User: The target is a FERM domain-containing protein from Streptomyces.

Target sequence: MPSKFVTPDPQEIVNALGVEPETTGETQTTVNLVDVTGEDLTFSYDAVGQSVTVRWCTPSGKVLLNMFREGAILLRVQEGDGETRLVVEFETGDTSGELRVQVFPEVSITETSLFS

Starting minibinder: HVEVRVREIELEEVAPGYLIARVTADINGERQRAKLFLKKVDGRWKVFGGIVGLSREERREARRQIAEVINRLAPELLRKMREEGVDTYTYELQ

The two are predicted to dock like this:
Amino acid sequence: MPSKFVTPDPQEIVNALGVEPETTGETQTTVNLVDVTGEDLTFSYDAVGQSVTVRWCTPSGKVLLNMFREGAILLRVQEGDGETRLVVEFETGDTSGELRVQVFPEVSITETSLFS
Amino acid sequence: HVEVRVREIELEEVAPGYLIARVTADINGERQRAKLFLKKVDGRWKVFGGIVGLSREERREARRQIAEVINRLAPELLRKMREEGVDTYTYELQ
């Protein structure tokens, strides 16, 4: 049976980031991270489509990052060691992966993949 | 429009120029606690993060008012933290 994409209660995102997630499509939720980061950074997820999108732009509107990933199985908010981040775990066939979107102290987006 | 009265500040120094502030304040007469992120920019502490139950404009103004308090208090609080060798310090305001 396919994995379900487990996502946090929206209140968990509010508690950690002070940002209300917004429904931006039938099954898509968007978190606008401008208040947290001071940057044009948006994180979206779709629990039904099992996907995430990250968009990061300069103040002039130049796209620094625009990524879409499928196969998401877990989204969580992580606070530790002075850092605050969104973490997504992926599982797709023979691969597993992790996307980390750090919002404090610096914006940092990292992705790892493991083959098995 | 937004009236903020800061009651307590818990500062945590994460790295030079980066703090987390857990602020207890009366915001429009309601006592709230918020986790805020502080970055030192051009010699001043700039406040980031959300405050529950406020509009975007109200959050901006509340952050501005909190930033005034933080910038007034942070130099002395950070000095005390370094003298005591602690990463976290809680200060109550009158």

All structures here, and all verdicts on whether an edit strengthens, weakens or maintains binding, are computed rather than measured.

The first design edits the binder with p.Leu38Ser/p.Val52Ala. Leu38, on strand 3, grazes target Phe104, and Val52, in a loop, rests against target Val14. What happens?

Advisor: The pair is expected to reduce affinity, so the starting binder remains the template for further edits. No reliable bound structure emerges. Both edits shorten hydrophobic side chains, which may cost nonpolar contact with the target or support for the binder's own fold.

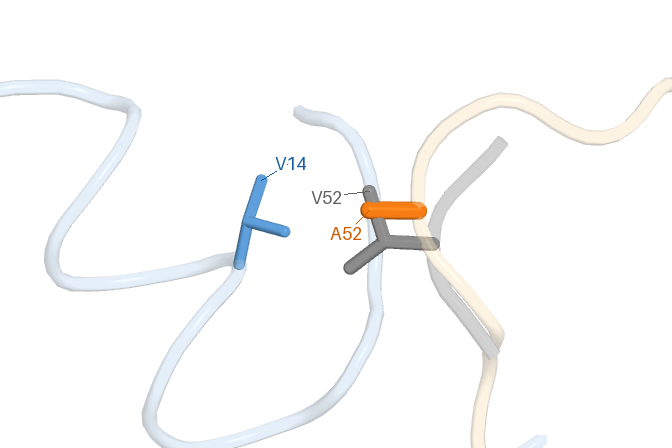
The binder edit p.Val52Ala beside target Val14, with the old side chain gray, the new one orange and the target blue. Throughout, dashed lines are the polar contacts of just the one model drawn; only those that persist from model to model count as bonds in the text.

User: What about p.Ile20Val/p.Phe37Tyr? Ile20, on strand 2, touches target Gly82 and Phe104, while Phe37, on strand 3, lies against target Val36, Thr84 and Phe104.

Advisor: This is a predicted loss, and the template stays. The binder's placement is uncertain. Valine removes a carbon and tyrosine adds a hydroxyl that needs a partner if buried, so either could disturb the fit around target Phe104.

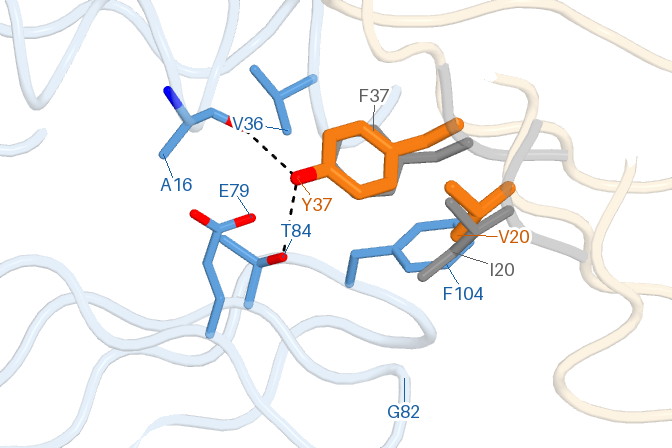
The edits p.Ile20Val/p.Phe37Tyr with target Val36, Gly82, Thr84 and Phe104.

User: And p.Leu19Phe/p.Gln32Arg? Leu19, on strand 2, only brushes target Phe104, and Gln32, on strand 3, has no lasting contact with the target.

Advisor: These edits are expected to enhance affinity, and both enter the template. The new residues engage the target no more than the old ones. Elsewhere, binder Lys35 and Lys39 gain hydrogen bonds to the backbones of target Asn15 and Pro105, respectively. Binder Ile20 loses contact with target Gly82 and Phe104, and binder Tyr18 with target Glu106. The benefit may be indirect, since contacts at the edited positions do not explain it.

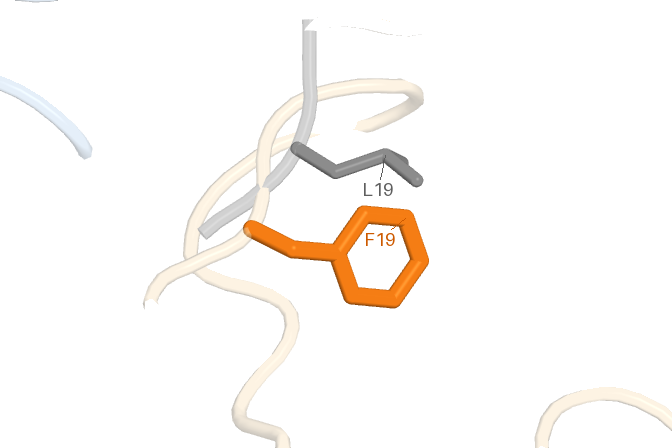
The edit p.Leu19Phe, with no target residue near enough to draw.

User: Next is p.Tyr18Met/p.Phe37Trp. Tyr18, on strand 2, contacts target Phe104 and Pro105, and Phe37 now meets target Leu17, Val36 and Phe104.

Advisor: The prediction is a loss, so neither edit is kept. Trp37 retains the same partners, but Met18 holds only target Pro105. Binder Lys35 loses its hydrogen bond to target Asn15 and its packing against target Ala16, although binder Arg59 and Arg63 settle against target Asp35. The larger ring may disturb nearby Lys35 without gaining partners of its own.

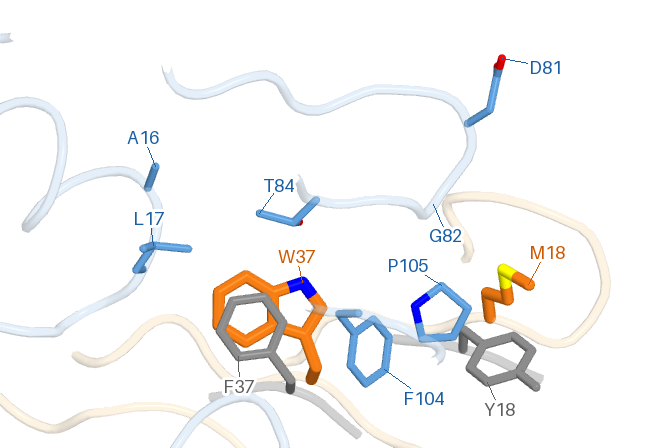
The edits p.Tyr18Met/p.Phe37Trp near target Ala16, Leu17, Phe104 and Pro105.

User: At those same positions, starting from the same contacts, what does p.Tyr18Leu/p.Phe37Arg do?

Advisor: It gives a predicted gain and becomes the template. Leu18 touches target Gly82 and Pro105. Arg37 forms a salt bridge with target Glu79, hydrogen bonds to target Thr84 and the Ala16 backbone, and lies against target Thr84 and Phe104. Binder Gly50 gains a backbone hydrogen bond with target Leu17, and binder Phe48 and Arg59 add packing against target Phe104 and Asp35, respectively. Binder Lys35 gives up target Asn15 and Ala16.

Arginine plausibly suits this mixed patch because its stem offers nonpolar contact while its charged tip reaches oxygen atoms. Its contribution cannot be separated from that of Leu18, however.

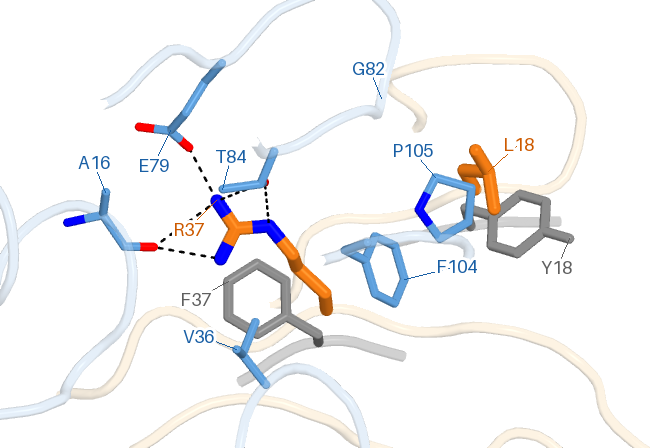
The edits p.Tyr18Leu/p.Phe37Arg among target Ala16, Glu79, Gly82, Thr84, Phe104 and Pro105.

User: How does p.Ala15Trp/p.Gly49Asn fare? Ala15, on strand 1, skims target Asp81 and Gly82. Gly49, in the loop, shares a backbone hydrogen bond with target Asp35.

Advisor: It is expected to reduce affinity sharply, and the template is unchanged. There is no dependable model of the complex. Tryptophan may be too bulky here, or a side chain at binder position 49 may keep the two backbones apart.

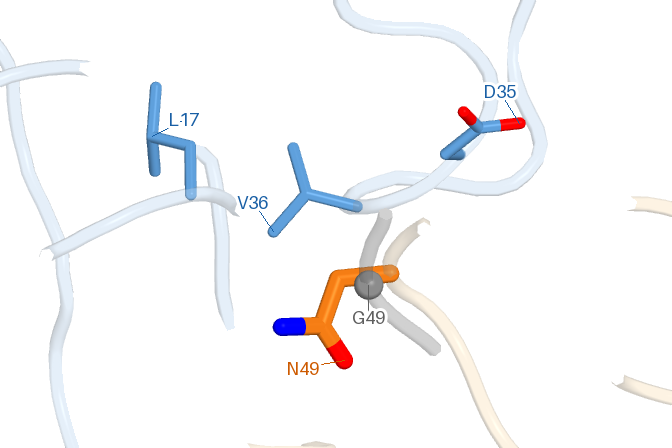
The edit p.Gly49Asn overlaid on the template's pose, with target Leu17, Asp35 and Val36.

User: Consider p.Arg37Val/p.Arg59Val. Arg37 reaches target Ala16, Glu79, Thr84 and Phe104, while Arg59, on helix 1, forms a salt bridge with target Asp35.

Advisor: A large loss is predicted, and the edits are dropped. The new contacts are unclear, but valine is short and uncharged, so it can replace neither salt bridge. Losing these links to separate acidic sites is a likely cause.

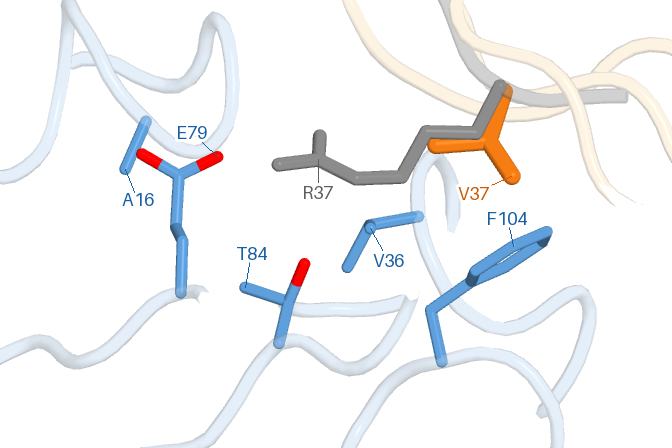
The edit p.Arg37Val overlaid on the template's pose, with target Ala16, Glu79, Thr84 and Phe104.

User: What of p.Leu18Ala/p.Ile51Lys? Leu18 sits against target Gly82 and Pro105, and Ile51, in the loop, lightly touches target Gly18.

Advisor: This design is expected to reduce affinity greatly, so the template stands. It has no well-defined position on the target. Alanine offers less surface than leucine, and lysine may put a charge where nothing balances it.

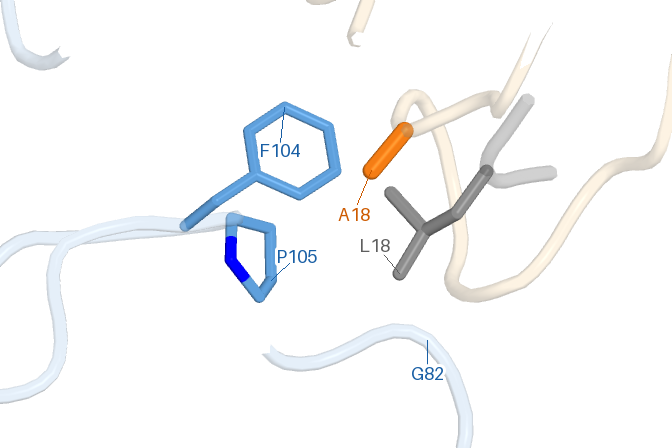
The edit p.Leu18Ala with target Gly82, Phe104 and Pro105.

User: And p.Arg37Tyr/p.Gly49Met? These replace the arginine paired with target Glu79 and the glycine bonded to the backbone of target Asp35.

Advisor: The result is a large predicted loss, and neither carries forward. With the complex unresolved, the reason is an inference: tyrosine cannot supply the positive charge, and methionine may crowd the loop's approach.

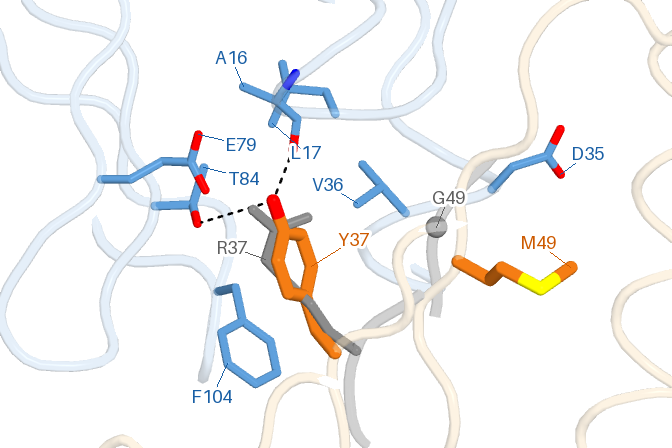
The edits p.Arg37Tyr/p.Gly49Met with target Leu17, Asp35, Glu79 and Thr84.

User: Suppose the design is p.Leu18Ala/p.Arg37Tyr, changing the leucine on target Gly82 and Pro105 along with that same arginine.

Advisor: That is expected to reduce affinity substantially, leaving the template in place. Ala18 touches target Phe104 and Pro105. Tyr37 hydrogen bonds to target Glu79 and Thr84 and rests against target Thr84 and Phe104, but the salt bridge and the bond to target Ala16 are gone. The binder also shifts, losing the salt bridge from Lys39 to target Glu106, the contact from Phe48 to target Thr37 and the backbone bond from Gly49 to target Asp35. Reasonable local contacts apparently cannot offset that wider disruption.

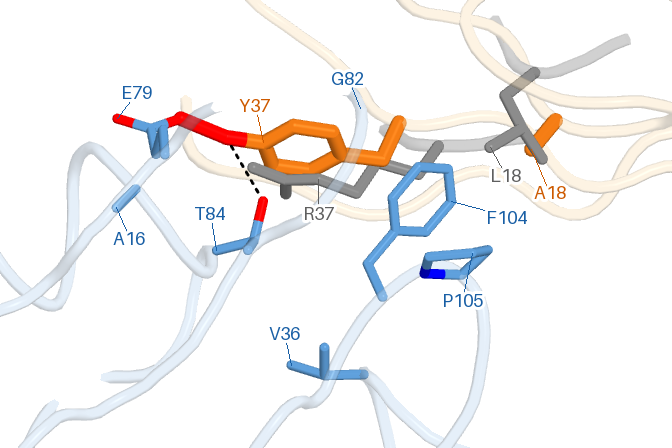
The edits p.Leu18Ala/p.Arg37Tyr with target Glu79, Thr84, Phe104 and Pro105.

User: What follows from p.Arg37Ile/p.Gly50Gln? Arg37 bonds to target Ala16, Glu79 and Thr84, and Gly50, in the loop, pairs backbone to backbone with target Leu17.

Advisor: A steep predicted loss follows, so the template holds. No bound arrangement is trustworthy. Isoleucine's side chain cannot make arginine's polar bonds, and glutamine may not fit where glycine does.

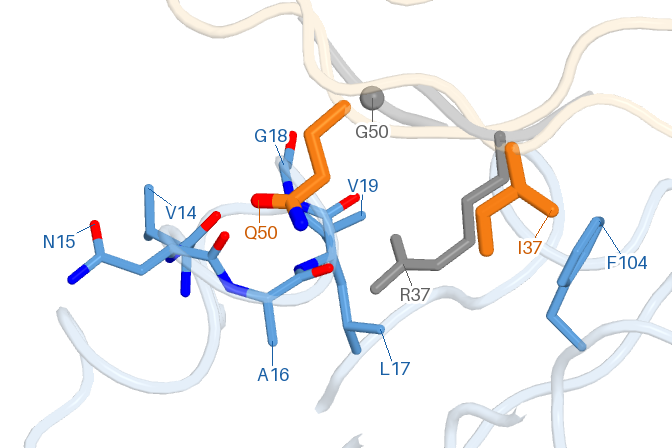
The edits p.Arg37Ile/p.Gly50Gln overlaid on the template's pose, with target Ala16, Leu17, Gly18 and Phe104.

User: How about p.Leu18Tyr/p.Arg37Glu? Leu18, beside target Gly82 and Pro105, returns to its starting identity, and the arginine facing target Glu79 reverses charge.

Advisor: Together they are expected to reduce affinity markedly, and are set aside. The binder cannot be placed with confidence. Repulsion between binder Glu37 and target Glu79 is a plausible cause, though the tyrosine may contribute.

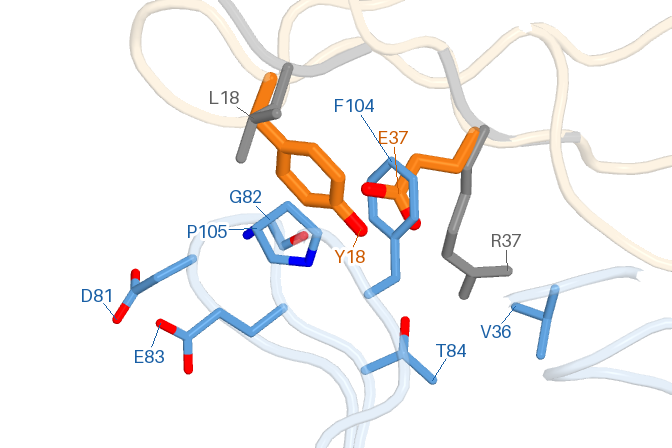
The edits p.Leu18Tyr/p.Arg37Glu overlaid on the template's pose, with target Gly82, Thr84, Phe104 and Pro105.

User: Next comes p.Ala34Leu/p.Arg64Glu. Neither Ala34, on strand 3, nor Arg64, on helix 1, touches the target consistently.

Advisor: This is a predicted gain, and the design becomes the template. Neither new residue makes a stable target contact. Binder Ile51 gains a backbone hydrogen bond with target Gly18, while binder Val52 loses contact with target Glu20. The edits might adjust the binder's internal packing or charge balance and so reposition the loop, but the contacts do not establish why.

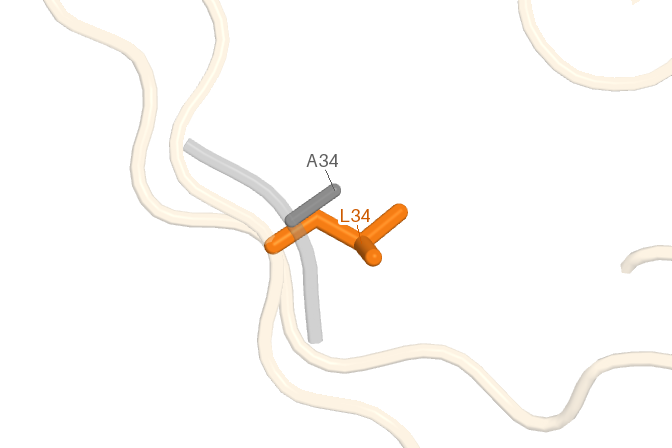
The edit p.Ala34Leu, with no target residue close enough to show.

User: What does p.Val14Ile/p.Gly50Tyr do? The binder's Val14, on strand 1, touches target Gly82, and Gly50 has its backbone bond to target Leu17.

Advisor: It is expected to reduce affinity severely, and is not adopted. No clear complex is predicted. An aromatic ring in place of glycine may obstruct the backbone pairing, although the modest enlargement at binder position 14 cannot be excluded as a cause.

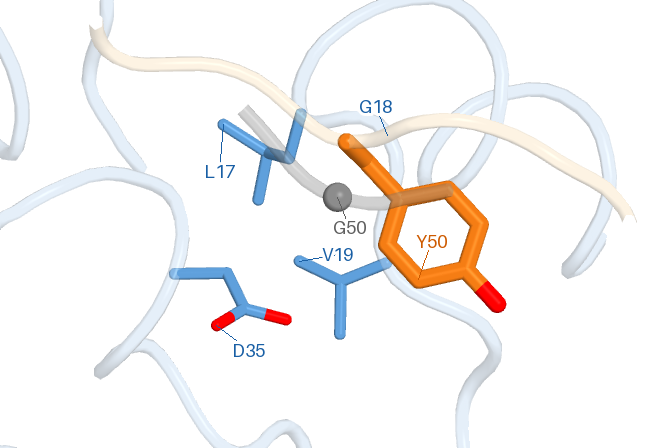
The edit p.Gly50Tyr with target Leu17, Gly18, Val19 and Asp35.

User: And p.Lys35Phe/p.Arg63Gly? Lys35, on strand 3, forms a salt bridge with target Glu79. Arg63, on helix 1, lies against target Asp35 and pairs with its charge.

Advisor: The predicted loss is large, so the template is retained. The new geometry is uncertain, but both edits remove a positive partner for a target acid. Glycine may also loosen the helix.

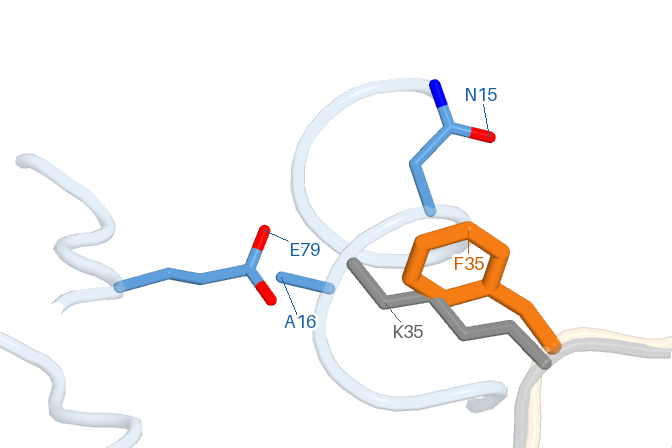
The edit p.Lys35Phe with target Asn15, Ala16 and Glu79.

User: What happens with p.Gly50Phe/p.Arg59Asp, at the glycine bonded to target Leu17 and an arginine paired with target Asp35?

Advisor: The pair is expected to reduce affinity strongly, and the template stays. No convincing binding mode appears. Phenylalanine could crowd the loop, while aspartate could turn attraction to target Asp35 into repulsion.

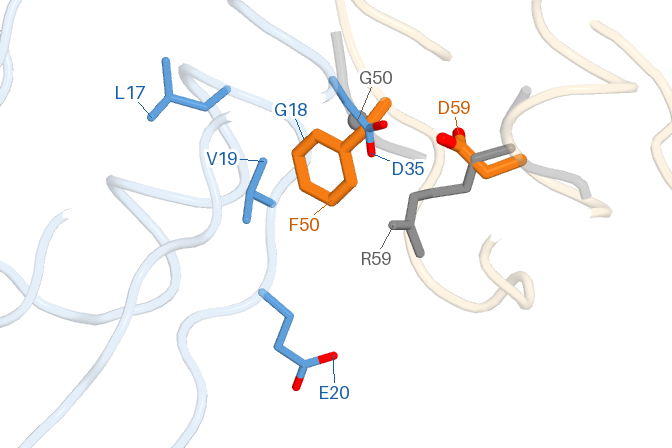
The edits p.Gly50Phe/p.Arg59Asp overlaid on the template's pose, with target Leu17, Gly18, Glu20 and Asp35.

User: How does p.Lys39Tyr/p.Gly49Tyr compare? Lys39, on strand 3, touches target Phe104, bonds to the target Pro105 backbone and forms a salt bridge with target Glu106. Gly49 pairs with the target Asp35 backbone.

Advisor: It brings a large predicted loss and does not replace the template. Its contacts cannot be assigned reliably. Tyrosine removes the charge at binder position 39 and probably adds too much bulk at position 49.

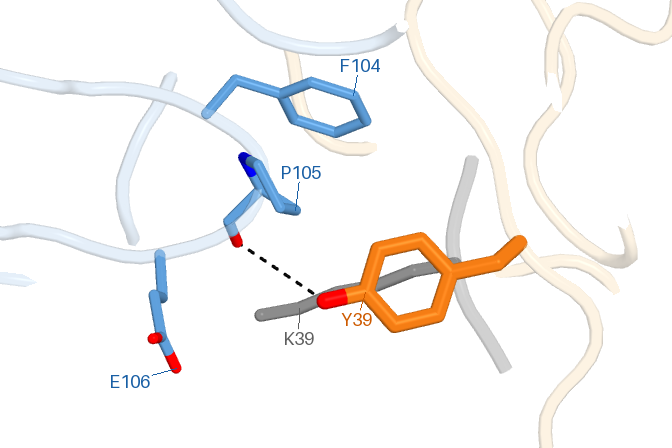
The edit p.Lys39Tyr with target Phe104, Pro105 and Glu106.

User: Which design is best overall, and what does this target want from a binder?

Advisor: The best carries p.Tyr18Leu/p.Leu19Phe/p.Gln32Arg/p.Ala34Leu/p.Phe37Arg/p.Arg64Glu, a large predicted gain over the start, with a confidently modelled interface.

Its sequence: HVEVRVREIELEEVAPGLFIARVTADINGERRRLKLRLKKVDGRWKVFGGIVGLSREERREAREQIAEVINRLAPELLRKMREEGVDTYTYELQ

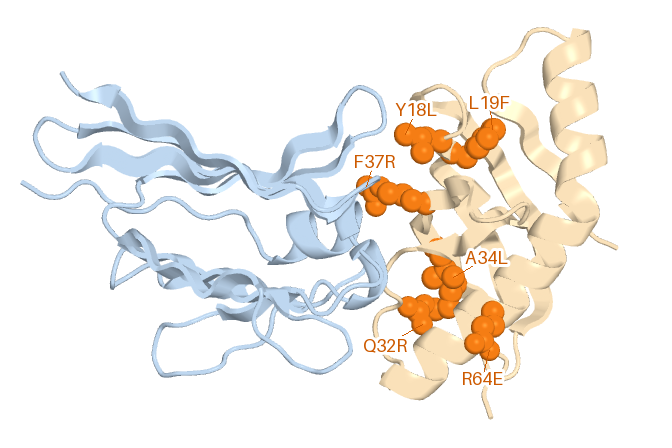
The whole final complex, with the target pale blue, the binder pale orange and side chains that differ from the start as orange spheres.

The predictions favor long, positive binder side chains facing the target's acids: Lys35 and Arg37 at target Glu79, Lys39 at target Glu106, and Arg59 and Arg63 at target Asp35. The favored design surrounds these with hydrophobic contacts: binder Val14 on target Gly82, Leu18 now on target Phe104 and Pro105, Phe48 on target Val36, Thr37 and Phe104, and Val52 on target Val14. They also favor a close-fitting binder loop, in which Gly49, Gly50 and Ile51 make backbone hydrogen bonds with target Asp35, Leu17 and Gly18, respectively.

Because the edits come in pairs, individual roles remain inferences. Still, the predictions argue against adding side chains at binder positions 49 and 50, removing or reversing the positive charges at the interface, and trimming binder Leu18 to alanine.